# Nanobody mutations against a DUF1330 protein from Actinomycetospora

The nanobody covered a patch of a DUF1330 domain-containing protein from Actinomycetospora that spanned a helix with charged and hydrophobic side chains, a glycine-rich loop and neighbouring strands.

Target sequence: MPYTHLDPRRLHAIDGVPTGEPVTMLNLVRFREQADYGPDSSHEPCSGRTAYLERYVPAFRAIAPTFGGASPVYLGDAHDLLVGPDDERWDLVALMRYPDLPSLQAFLDDERYLREAAPHRVAALADWRFQVTSAR

Starting nanobody: QVQLQESGGGLVQAGGSLRLSCKASGIIFSDYLMTWYRQAPGKERELVALIFSESSTYTVDSVKGRFTISRDNVQNTVYLEMNNLKPEDTAVYYCNAWGIISPDDYWGQGTQVTVSS

Co-folded model of the target and the binder:
């Protein structure tokens, strides 16, 4: 099974993040060749990359300010994976900083996010890593 | 006070070229991801191109090879060089600045591009 879904139980069991400090989320993503909205979708067909950049990101950006916003600290194309499983590949690396852990949790739990943004991410991504970090 | 001011729009015949500029004031320009969006009548605003740094850019497939985004951090300006323009490129083009350090999200007022057949 691809790792493309965020488990709400894992989101709310995050431990060890300092109170009141920013949280930076590492994203490793691999796009589907074709976005997969399921058999009954009314969305126009597109690539996973298009679904992510042209549908998910705008929806994400419309909602995030309600929860203090997010900053794109780093955005880069992923190239060769020099150490890892032979069949592991990524397309994009993003570091997104949130004001604090409660803000991140509230954003990712938000009904608008889950209804209007998350479906585009799920449709767009073939694989995903979503790592919580805090600055030293 | 933050301002993003687009310029360089206008009327051009199909196959022609335009260069859009967006000059920023009131920000530390190098601390922002700069993006061009466009909105055609009756359609949703859509991504055209973004630039994180001079070596990190994305351009959407529908304009790839025809449009080039660039930035000048000395002049605090982002550019969109548009070549081989088509009637479907007709839209209001918007400049956007998204903060790398802070989550600021600033928009320009837009500049009209009209491509006649």
């Amino acid at each position: 099974m691809p790792y493309t879904h965020l488990d709400p139980r894992r989101l709310h069991a995050i431990d060890g993040v300092p109170t009141g400090e920013p949280v930076t989320m590492l994203n490793l993503v691999r796009f589907r060749e074709q976005a997969d909205y399921g058999p009954d979708s009314s969305h126009e067909p597109c690539s996973g990359r298009t679904a992510y950049l042209e549908r998910y990101v705008p929806a994400f950006r419309a909602i995030a300010p309600t929860f203090g916003g997010a900053s794109p600290v780093y955005l880069g194309d992923a190239h060769d994976l020099l150490v890892g499983p032979d069949d592991e590949r990524w397309d994009l690396v993003a570091l997104m900083r949130y004001p604090d852990l409660p803000s991140l949790q509230a954003f990712l739990d938000d009904e608008r996010y889950l209804r209007e943004a998350a479906p585009h991410r799920v449709a767009a991504l073939a694989d995903w890593r979503f790592q919580v970090t805090s600055a030293r | 006070q933050v301002q993003l001011q687009e310029s360089g729009g206008g009327l051009v015949q199909a196959g022609g070229s335009l260069r859009l500029s967006c000059k920023a004031s009131g920000i530390i320009f190098s601390d922002y991801l700069m993006t061009w969006y466009r909105q055609a009548p009756g359609k949703e605003r859509e991504l055209v191109a973004l630039i994180f740094s001079e070596s990190s850019t994305y351009t959407v497939d529908s304009v790839k090879g025809r449009f080039t985004i660039s930035r000048d951090n000395v002049q605090n300006t982002v550019y969109l060089e548009m070549n081989n323009l088509k009637p479907e490129d007709t839209a209001v083009y918007y400049c956007n600045a998204w903060g790398i350090i802070s989550p600021d999200d600033y928009w320009g007022q837009g500049t009209q591009v009209t491509v006649s057949s």

All structures and binding effects described here were computed rather than measured. Residues are numbered sequentially along each chain, without an antibody numbering scheme. Each round mutated the reference, the best nanobody so far, and was judged against it.

## Round 1: Pro103Gln and Asp105Glu

In the nanobody's CDR3, Pro103 rested on the target's loop residues Gly69 and Ala70, while Asp105 formed a salt bridge with Arg61 on the target helix. Replacing them with glutamine and glutamate made predicted affinity fall sharply. No reliable binding pose emerged, and the two effects could not be separated.

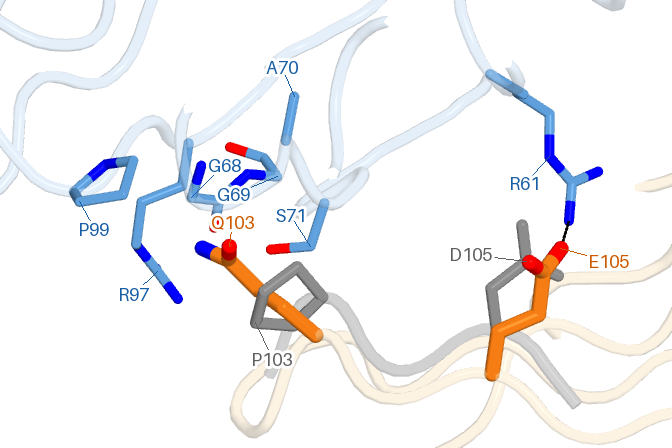
Pro103Gln and Asp105Glu near target Arg61, Gly69 and Ala70, with old side chains gray, new ones orange and target residues blue. Dashes in these pictures mark polar contacts in a single prediction; some don't hold up in repeat predictions, and the text doesn't count them.

## Round 2: Pro103Gln

The proline lying on target Gly69 and Ala70 became glutamine, this time alone. The mutation was predicted to be strongly deleterious, and the pose was again uncertain. A flexible polar chain may have given up proline's rigidity without adding useful packing.

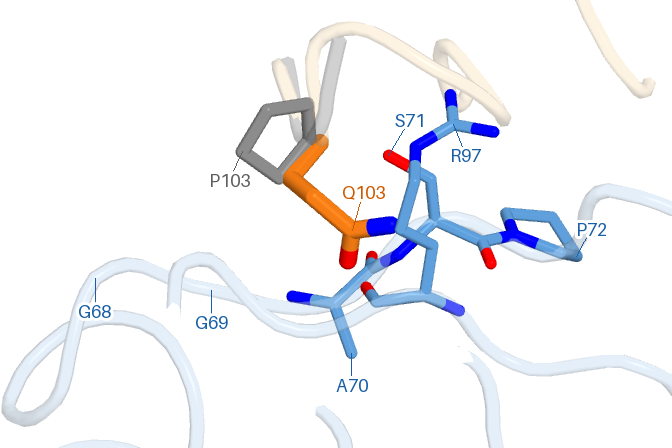
Pro103Gln laid onto the earlier design's pose, beside target Gly69, Ala70 and Ser71.

## Round 3: Ile100Phe and Asp105Ser

CDR3's Ile100 touched target Val73 and hydrogen-bonded through its backbone to target Arg97; Asp105 paired with target Arg61. The phenylalanine and serine variant ranked far worse, with no dependable pose. The added bulk, the lost charge or both could have been responsible.

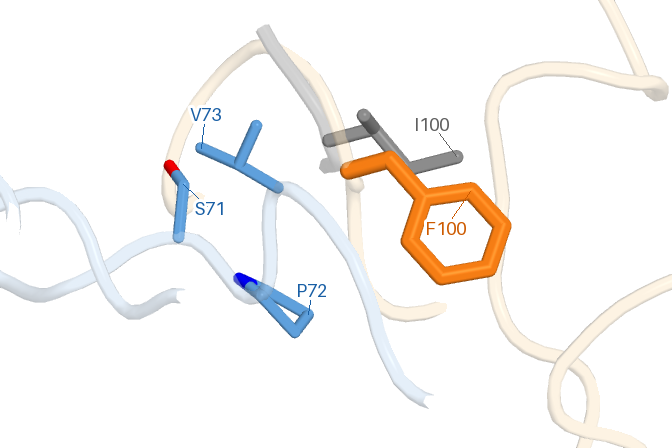
Ile100Phe beside target Ser71, Pro72 and Val73.

## Round 4: Pro103Tyr

Tyrosine replaced the proline that sat against target Gly69 and Ala70. Predicted affinity rose, and this design became the reference.

Tyr103 kept both contacts, extended to target Ser71, Tyr98 and Pro99, and hydrogen-bonded to target Arg97 and the Tyr98 backbone. The nanobody's Ile100 also gained a backbone hydrogen bond to target Ser71. The broad ring probably bridged the glycine-rich loop and the nearby strand, with its hydroxyl providing a polar anchor.

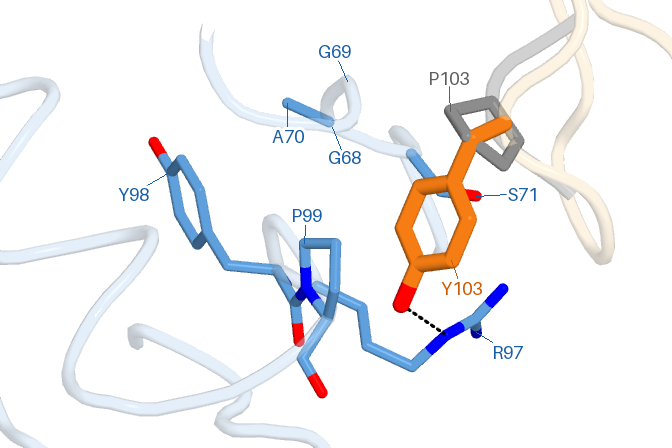
Pro103Tyr among target Gly69, Ala70, Ser71, Arg97, Tyr98 and Pro99.

## Round 5: Asp105Glu

Asp105, the salt-bridge partner of target Arg61, was lengthened to glutamate. This was predicted to weaken binding severely, and no trustworthy pose was found. Since the charge was unchanged, the site seemed to need the carboxylate at aspartate's shorter reach.

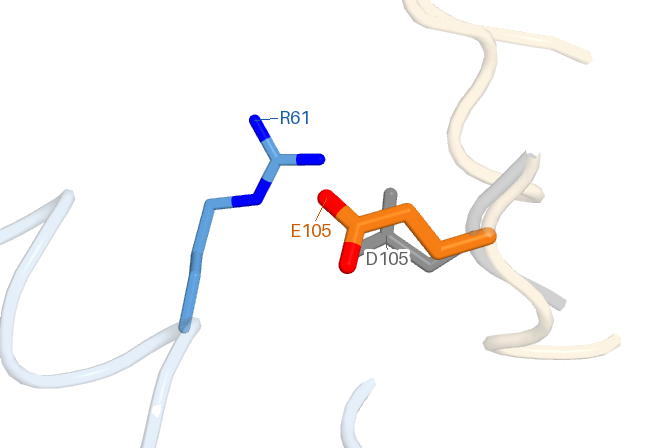
Asp105Glu laid onto the earlier design's pose, next to target Arg61.

## Round 6: Ile100Leu and Tyr103Pro

Ile100, which touched target Val73 and made backbone hydrogen bonds to Ser71 and Arg97, became leucine. Tyr103, spread between the target's glycine-rich loop and Tyr98, returned to proline. The pair ranked much worse.

Leu100 touched only target Pro72, Pro103 reached only Gly69 and Ala70, and the nanobody's Leu33 lost its contact with target Pro72. Removing the tyrosine likely contributed, though leucine's share was unknown.

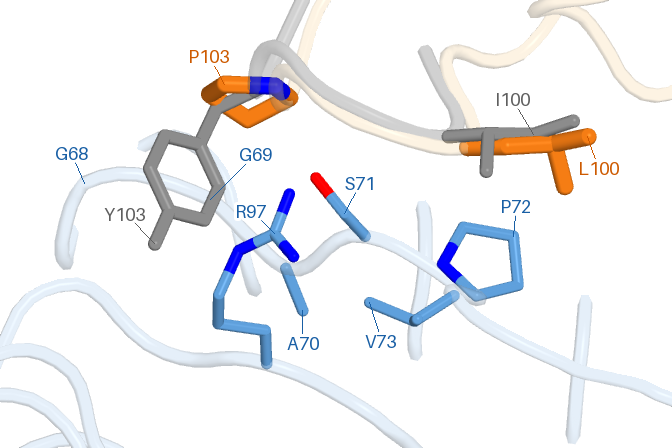
Tyr103Pro and Ile100Leu near target Gly69, Ala70, Ser71, Pro72 and Val73.

## Round 7: Phe52Leu and Tyr103Arg

In CDR2, Phe52 lay along the target strand at Val73, Tyr74 and Leu75, while Tyr103 covered the target's glycine-rich loop, Tyr98 and Pro99. Substituting leucine and arginine was predicted to diminish binding greatly. The complex could not be modelled with confidence, and with two aromatic rings gone at once, neither could be singled out.

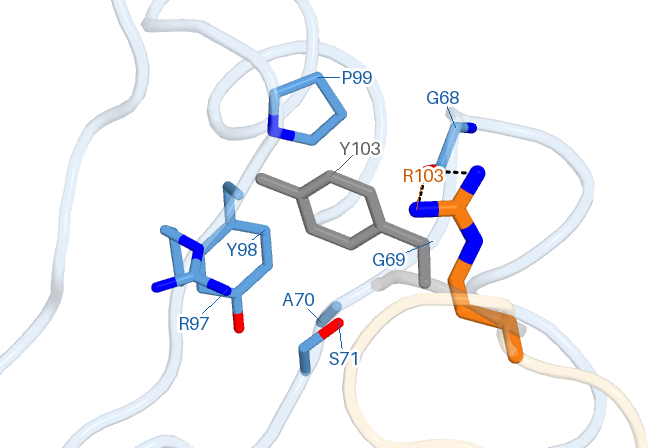
Tyr103Arg near target Gly69, Ala70, Arg97, Tyr98 and Pro99.

## Round 8: Phe52Gly

Glycine removed the ring that covered target Val73, Tyr74 and Leu75. Predicted affinity fell steeply, and the model settled on no reliable pose. Glycine offered neither packing nor a side-chain hydrogen bond to the strand, and may also have loosened CDR2.

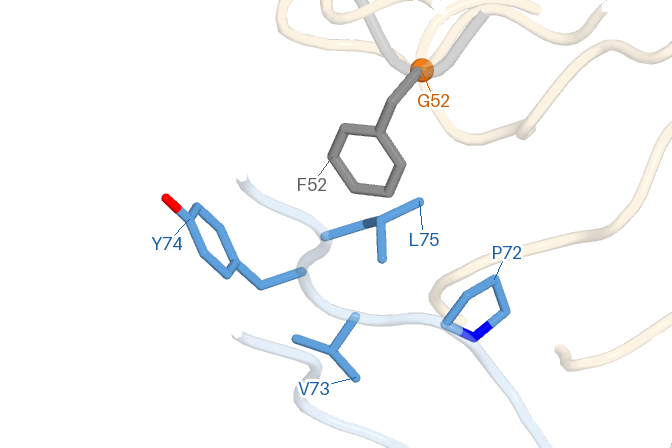
Phe52Gly laid onto the earlier design's pose, beside target Val73, Tyr74 and Leu75.

## Round 9: Tyr58Asn

CDR2's Tyr58 leaned on Arg49 and Leu53 of the target helix and hydrogen-bonded to its Glu54. Asparagine in its place was predicted to be highly deleterious, leaving the pose unresolved. An amide can form hydrogen bonds, but this one was probably too short and small to replace the tyrosine's reach and packing.

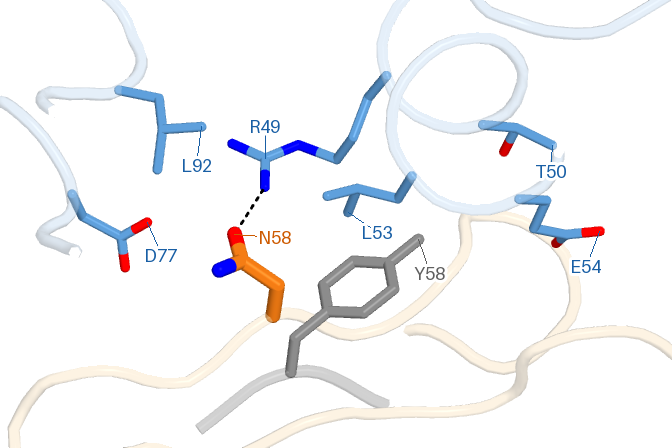
Tyr58Asn near target Arg49, Leu53 and Glu54.

## Round 10: Phe52Tyr

A hydroxyl was added to the ring lying on target Val73, Tyr74 and Leu75. The variant ranked far worse and yielded no convincing pose. There may have been no room or partner for a polar group at the ring's tip, although no contacts were available to confirm this.

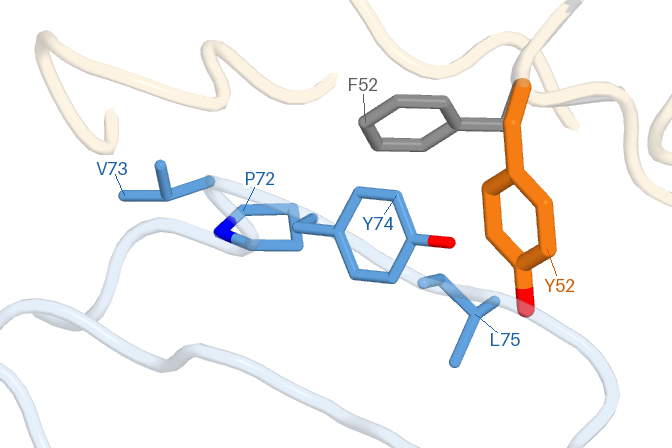
Phe52Tyr laid onto the earlier design's pose, beside target Val73, Tyr74 and Leu75.

## Round 11: Ser102Arg

CDR3's Ser102, which met target Ser71 through a backbone hydrogen bond, became arginine. The change was predicted to weaken binding.

That bond survived and the arginine added no contact. Elsewhere, the nanobody's Asp61 gained a hydrogen bond to target Thr50, while Ile100 lost its backbone bond to target Ser71. A small disturbance of CDR3 may explain the result.

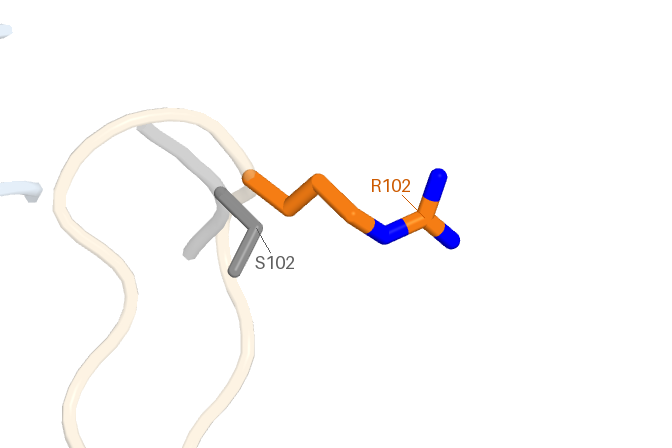
Ser102Arg, with no target residue close enough to be drawn.

## Round 12: Thr35Ile and Ile101Arg

Thr35 in CDR1 only grazed target Arg61, and Ile101 in CDR3 made a backbone hydrogen bond to target Arg97. Changing them to isoleucine and arginine was predicted to be beneficial, and both were carried into the new reference.

Both positions kept the same contacts. The nanobody's Ile100 shifted from target Val73 to Pro72, and its Asp61 gained a hydrogen bond to target Thr50. These changes did not clearly explain the gain, and neither mutation was tested alone.

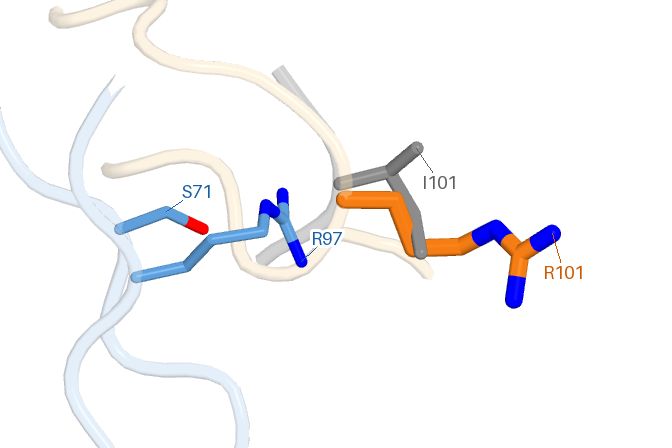
Ile101Arg near target Ser71 and Arg97.

## Round 13: Tyr103Arg

Tyr103 packed against target Gly69, Ala70, Ser71, Tyr98 and Pro99 and hydrogen-bonded to the Tyr98 backbone. With arginine there, predicted affinity dropped sharply.

Arg103 bonded to the backbone of target Gly68 and kept some packing, but left Ser71 and Tyr98. Hydrogen bonds from nanobody Tyr58, Asp61 and Gly99 disappeared, and nanobody Glu46 came near the like-charged target Glu54. Despite a new contact between nanobody Leu50 and target Leu75, a long chain apparently could not hold the interface as the ring had.

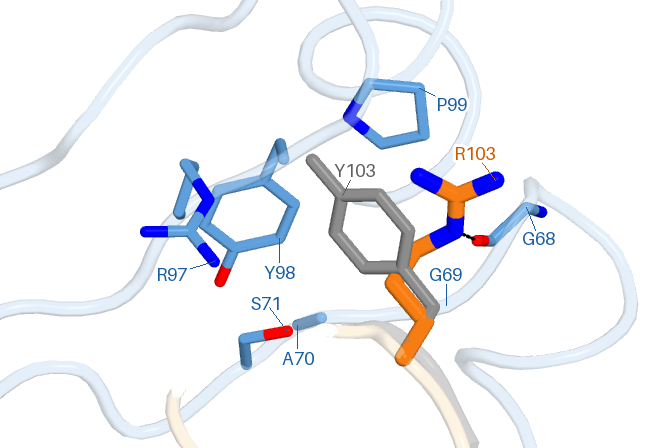
Tyr103Arg among target Gly68, Gly69, Ala70, Ser71, Tyr98 and Pro99.

## Round 14: Tyr103Val

Valine replaced the tyrosine spanning the target's glycine-rich loop, Tyr98 and Pro99. This was predicted to diminish binding substantially.

Val103 reached only target Gly69 and Ala70, and the nanobody's Gly99 and Ile100 lost their backbone hydrogen bonds to target Ser71. Hydrophobicity alone seemed insufficient without tyrosine's length and hydroxyl.

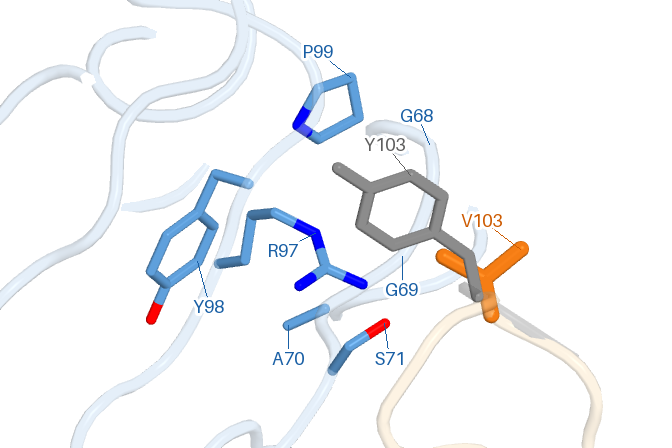
Tyr103Val near target Gly69, Ala70, Ser71 and Tyr98.

## Round 15: Asp105Asn

The aspartate paired with target Arg61 became its neutral counterpart, asparagine. The design ranked far worse.

A hydrogen bond to Arg61 replaced the salt bridge, and nanobody Ile100 regained contact with target Val73. Asparagine preserved the size and glutamate had preserved the charge, so the two results suggested that both properties were needed.

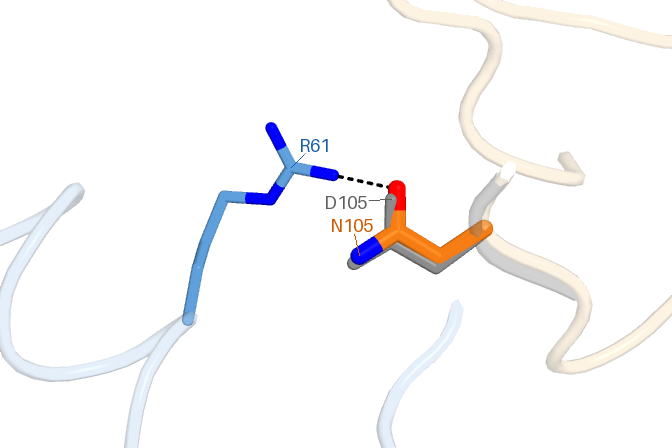
Asp105Asn next to target Arg61.

## Round 16: Ile100Gly

Ile100 touched target Pro72 and made a backbone hydrogen bond to target Ser71. Removing its side chain was predicted to boost binding, and the glycine variant became the reference.

Gly100 bonded through its backbone to both Ser71 and Arg97. The nanobody's Trp98 gained packing on target Val57 and its Tyr103 on target Arg97, although its Asp61 lost the bond to target Thr50. Glycine probably let CDR3 settle closer, with the backbone mattering more here than a side chain.

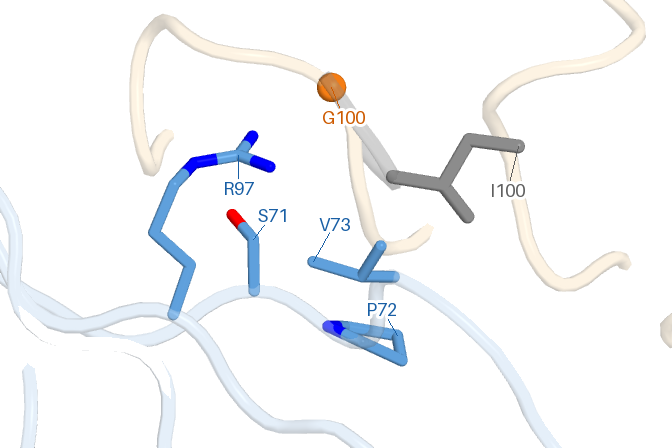
Ile100Gly beside target Ser71, Pro72, Val73 and Arg97.

## Round 17: Phe52Ser

Serine replaced the phenylalanine lying on target Val73, Tyr74 and Leu75. The mutation was predicted to be roughly neutral, and the reference kept Phe52.

Ser52 touched target Leu75 and hydrogen-bonded to its backbone, while nanobody Ser56 lost its own bond there. The nanobody's Leu33 and Glu54 picked up contacts with target Leu75 and Tyr74, respectively. These may have compensated for the ring, though the reference had also changed since the glycine and tyrosine tests.

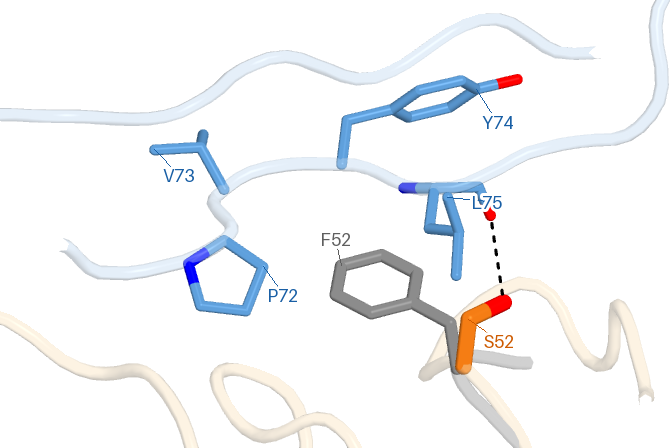
Phe52Ser beside target Val73, Tyr74 and Leu75.

## Round 18: Tyr103Val

Valine was tried with Gly100 present, where Tyr103 covered target Gly69 to Ser71 and Arg97 to Pro99. Predicted affinity fell.

Val103 touched only target Gly68 and Gly69, and nanobody Gly99 lost its backbone bond to target Ser71. The penalty was milder than before, but valine still appeared too short to bridge loop and strand.

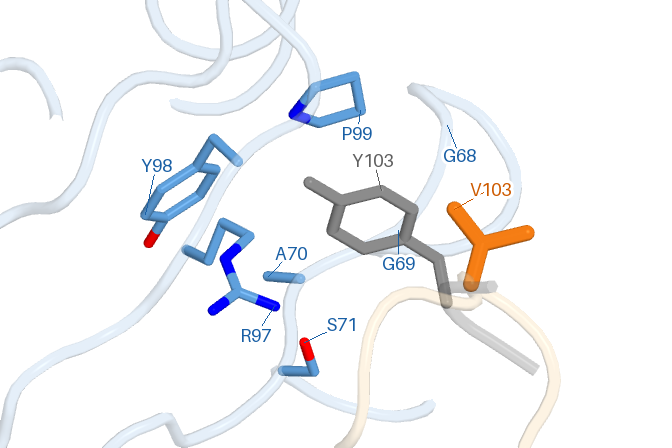
Tyr103Val near target Gly68, Gly69, Ser71 and Tyr98.

## The final design

The best design was the round 16 nanobody, carrying Thr35Ile, Ile100Gly, Ile101Arg and Pro103Tyr. It ranked far better than the start, with a confidently modelled interface.

Final nanobody: QVQLQESGGGLVQAGGSLRLSCKASGIIFSDYLMIWYRQAPGKERELVALIFSESSTYTVDSVKGRFTISRDNVQNTVYLEMNNLKPEDTAVYYCNAWGGRSYDDYWGQGTQVTVSS

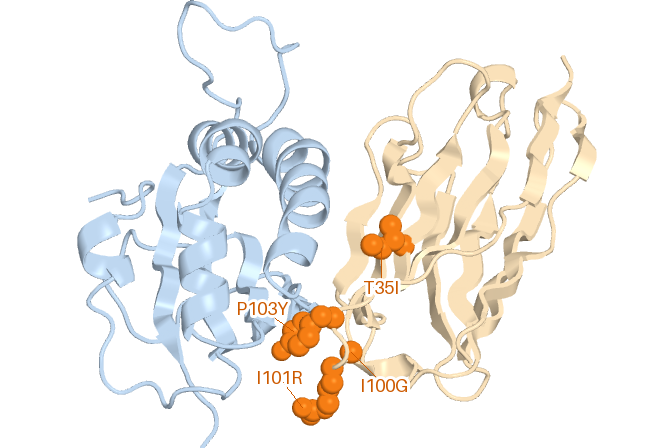
The final complex, with the target pale blue, the nanobody pale orange and side chains that differ from the start as orange spheres.

## What this target wants from a binder

The predictions favored an interface centred on CDR3. Position 103 did best as tyrosine, linking the target's glycine-rich loop to Arg97, Tyr98 and Pro99. Position 100 favored glycine, with backbone bonds to target Ser71 and Arg97, and position 105 favored aspartate opposite target Arg61. The nanobody's Tyr37 and Asn96 also bonded to Arg61, and its Trp98 packed against target Val57, Phe60, Arg61, Pro72 and Met96, though none of these three was mutated.

In CDR2, the predictions preferred tyrosine to asparagine at 58, against the target helix. Position 52 accepted phenylalanine for packing along the target strand or, in the final background, serine for bonding to its backbone. Ile35 and Arg101 were supported only as a pair, and Arg101 ended up near the like-charged target Arg97.

The predictions argued against glutamine, arginine, valine or proline at 103, a longer or uncharged side chain at 105, glycine or tyrosine at 52, and arginine at 102.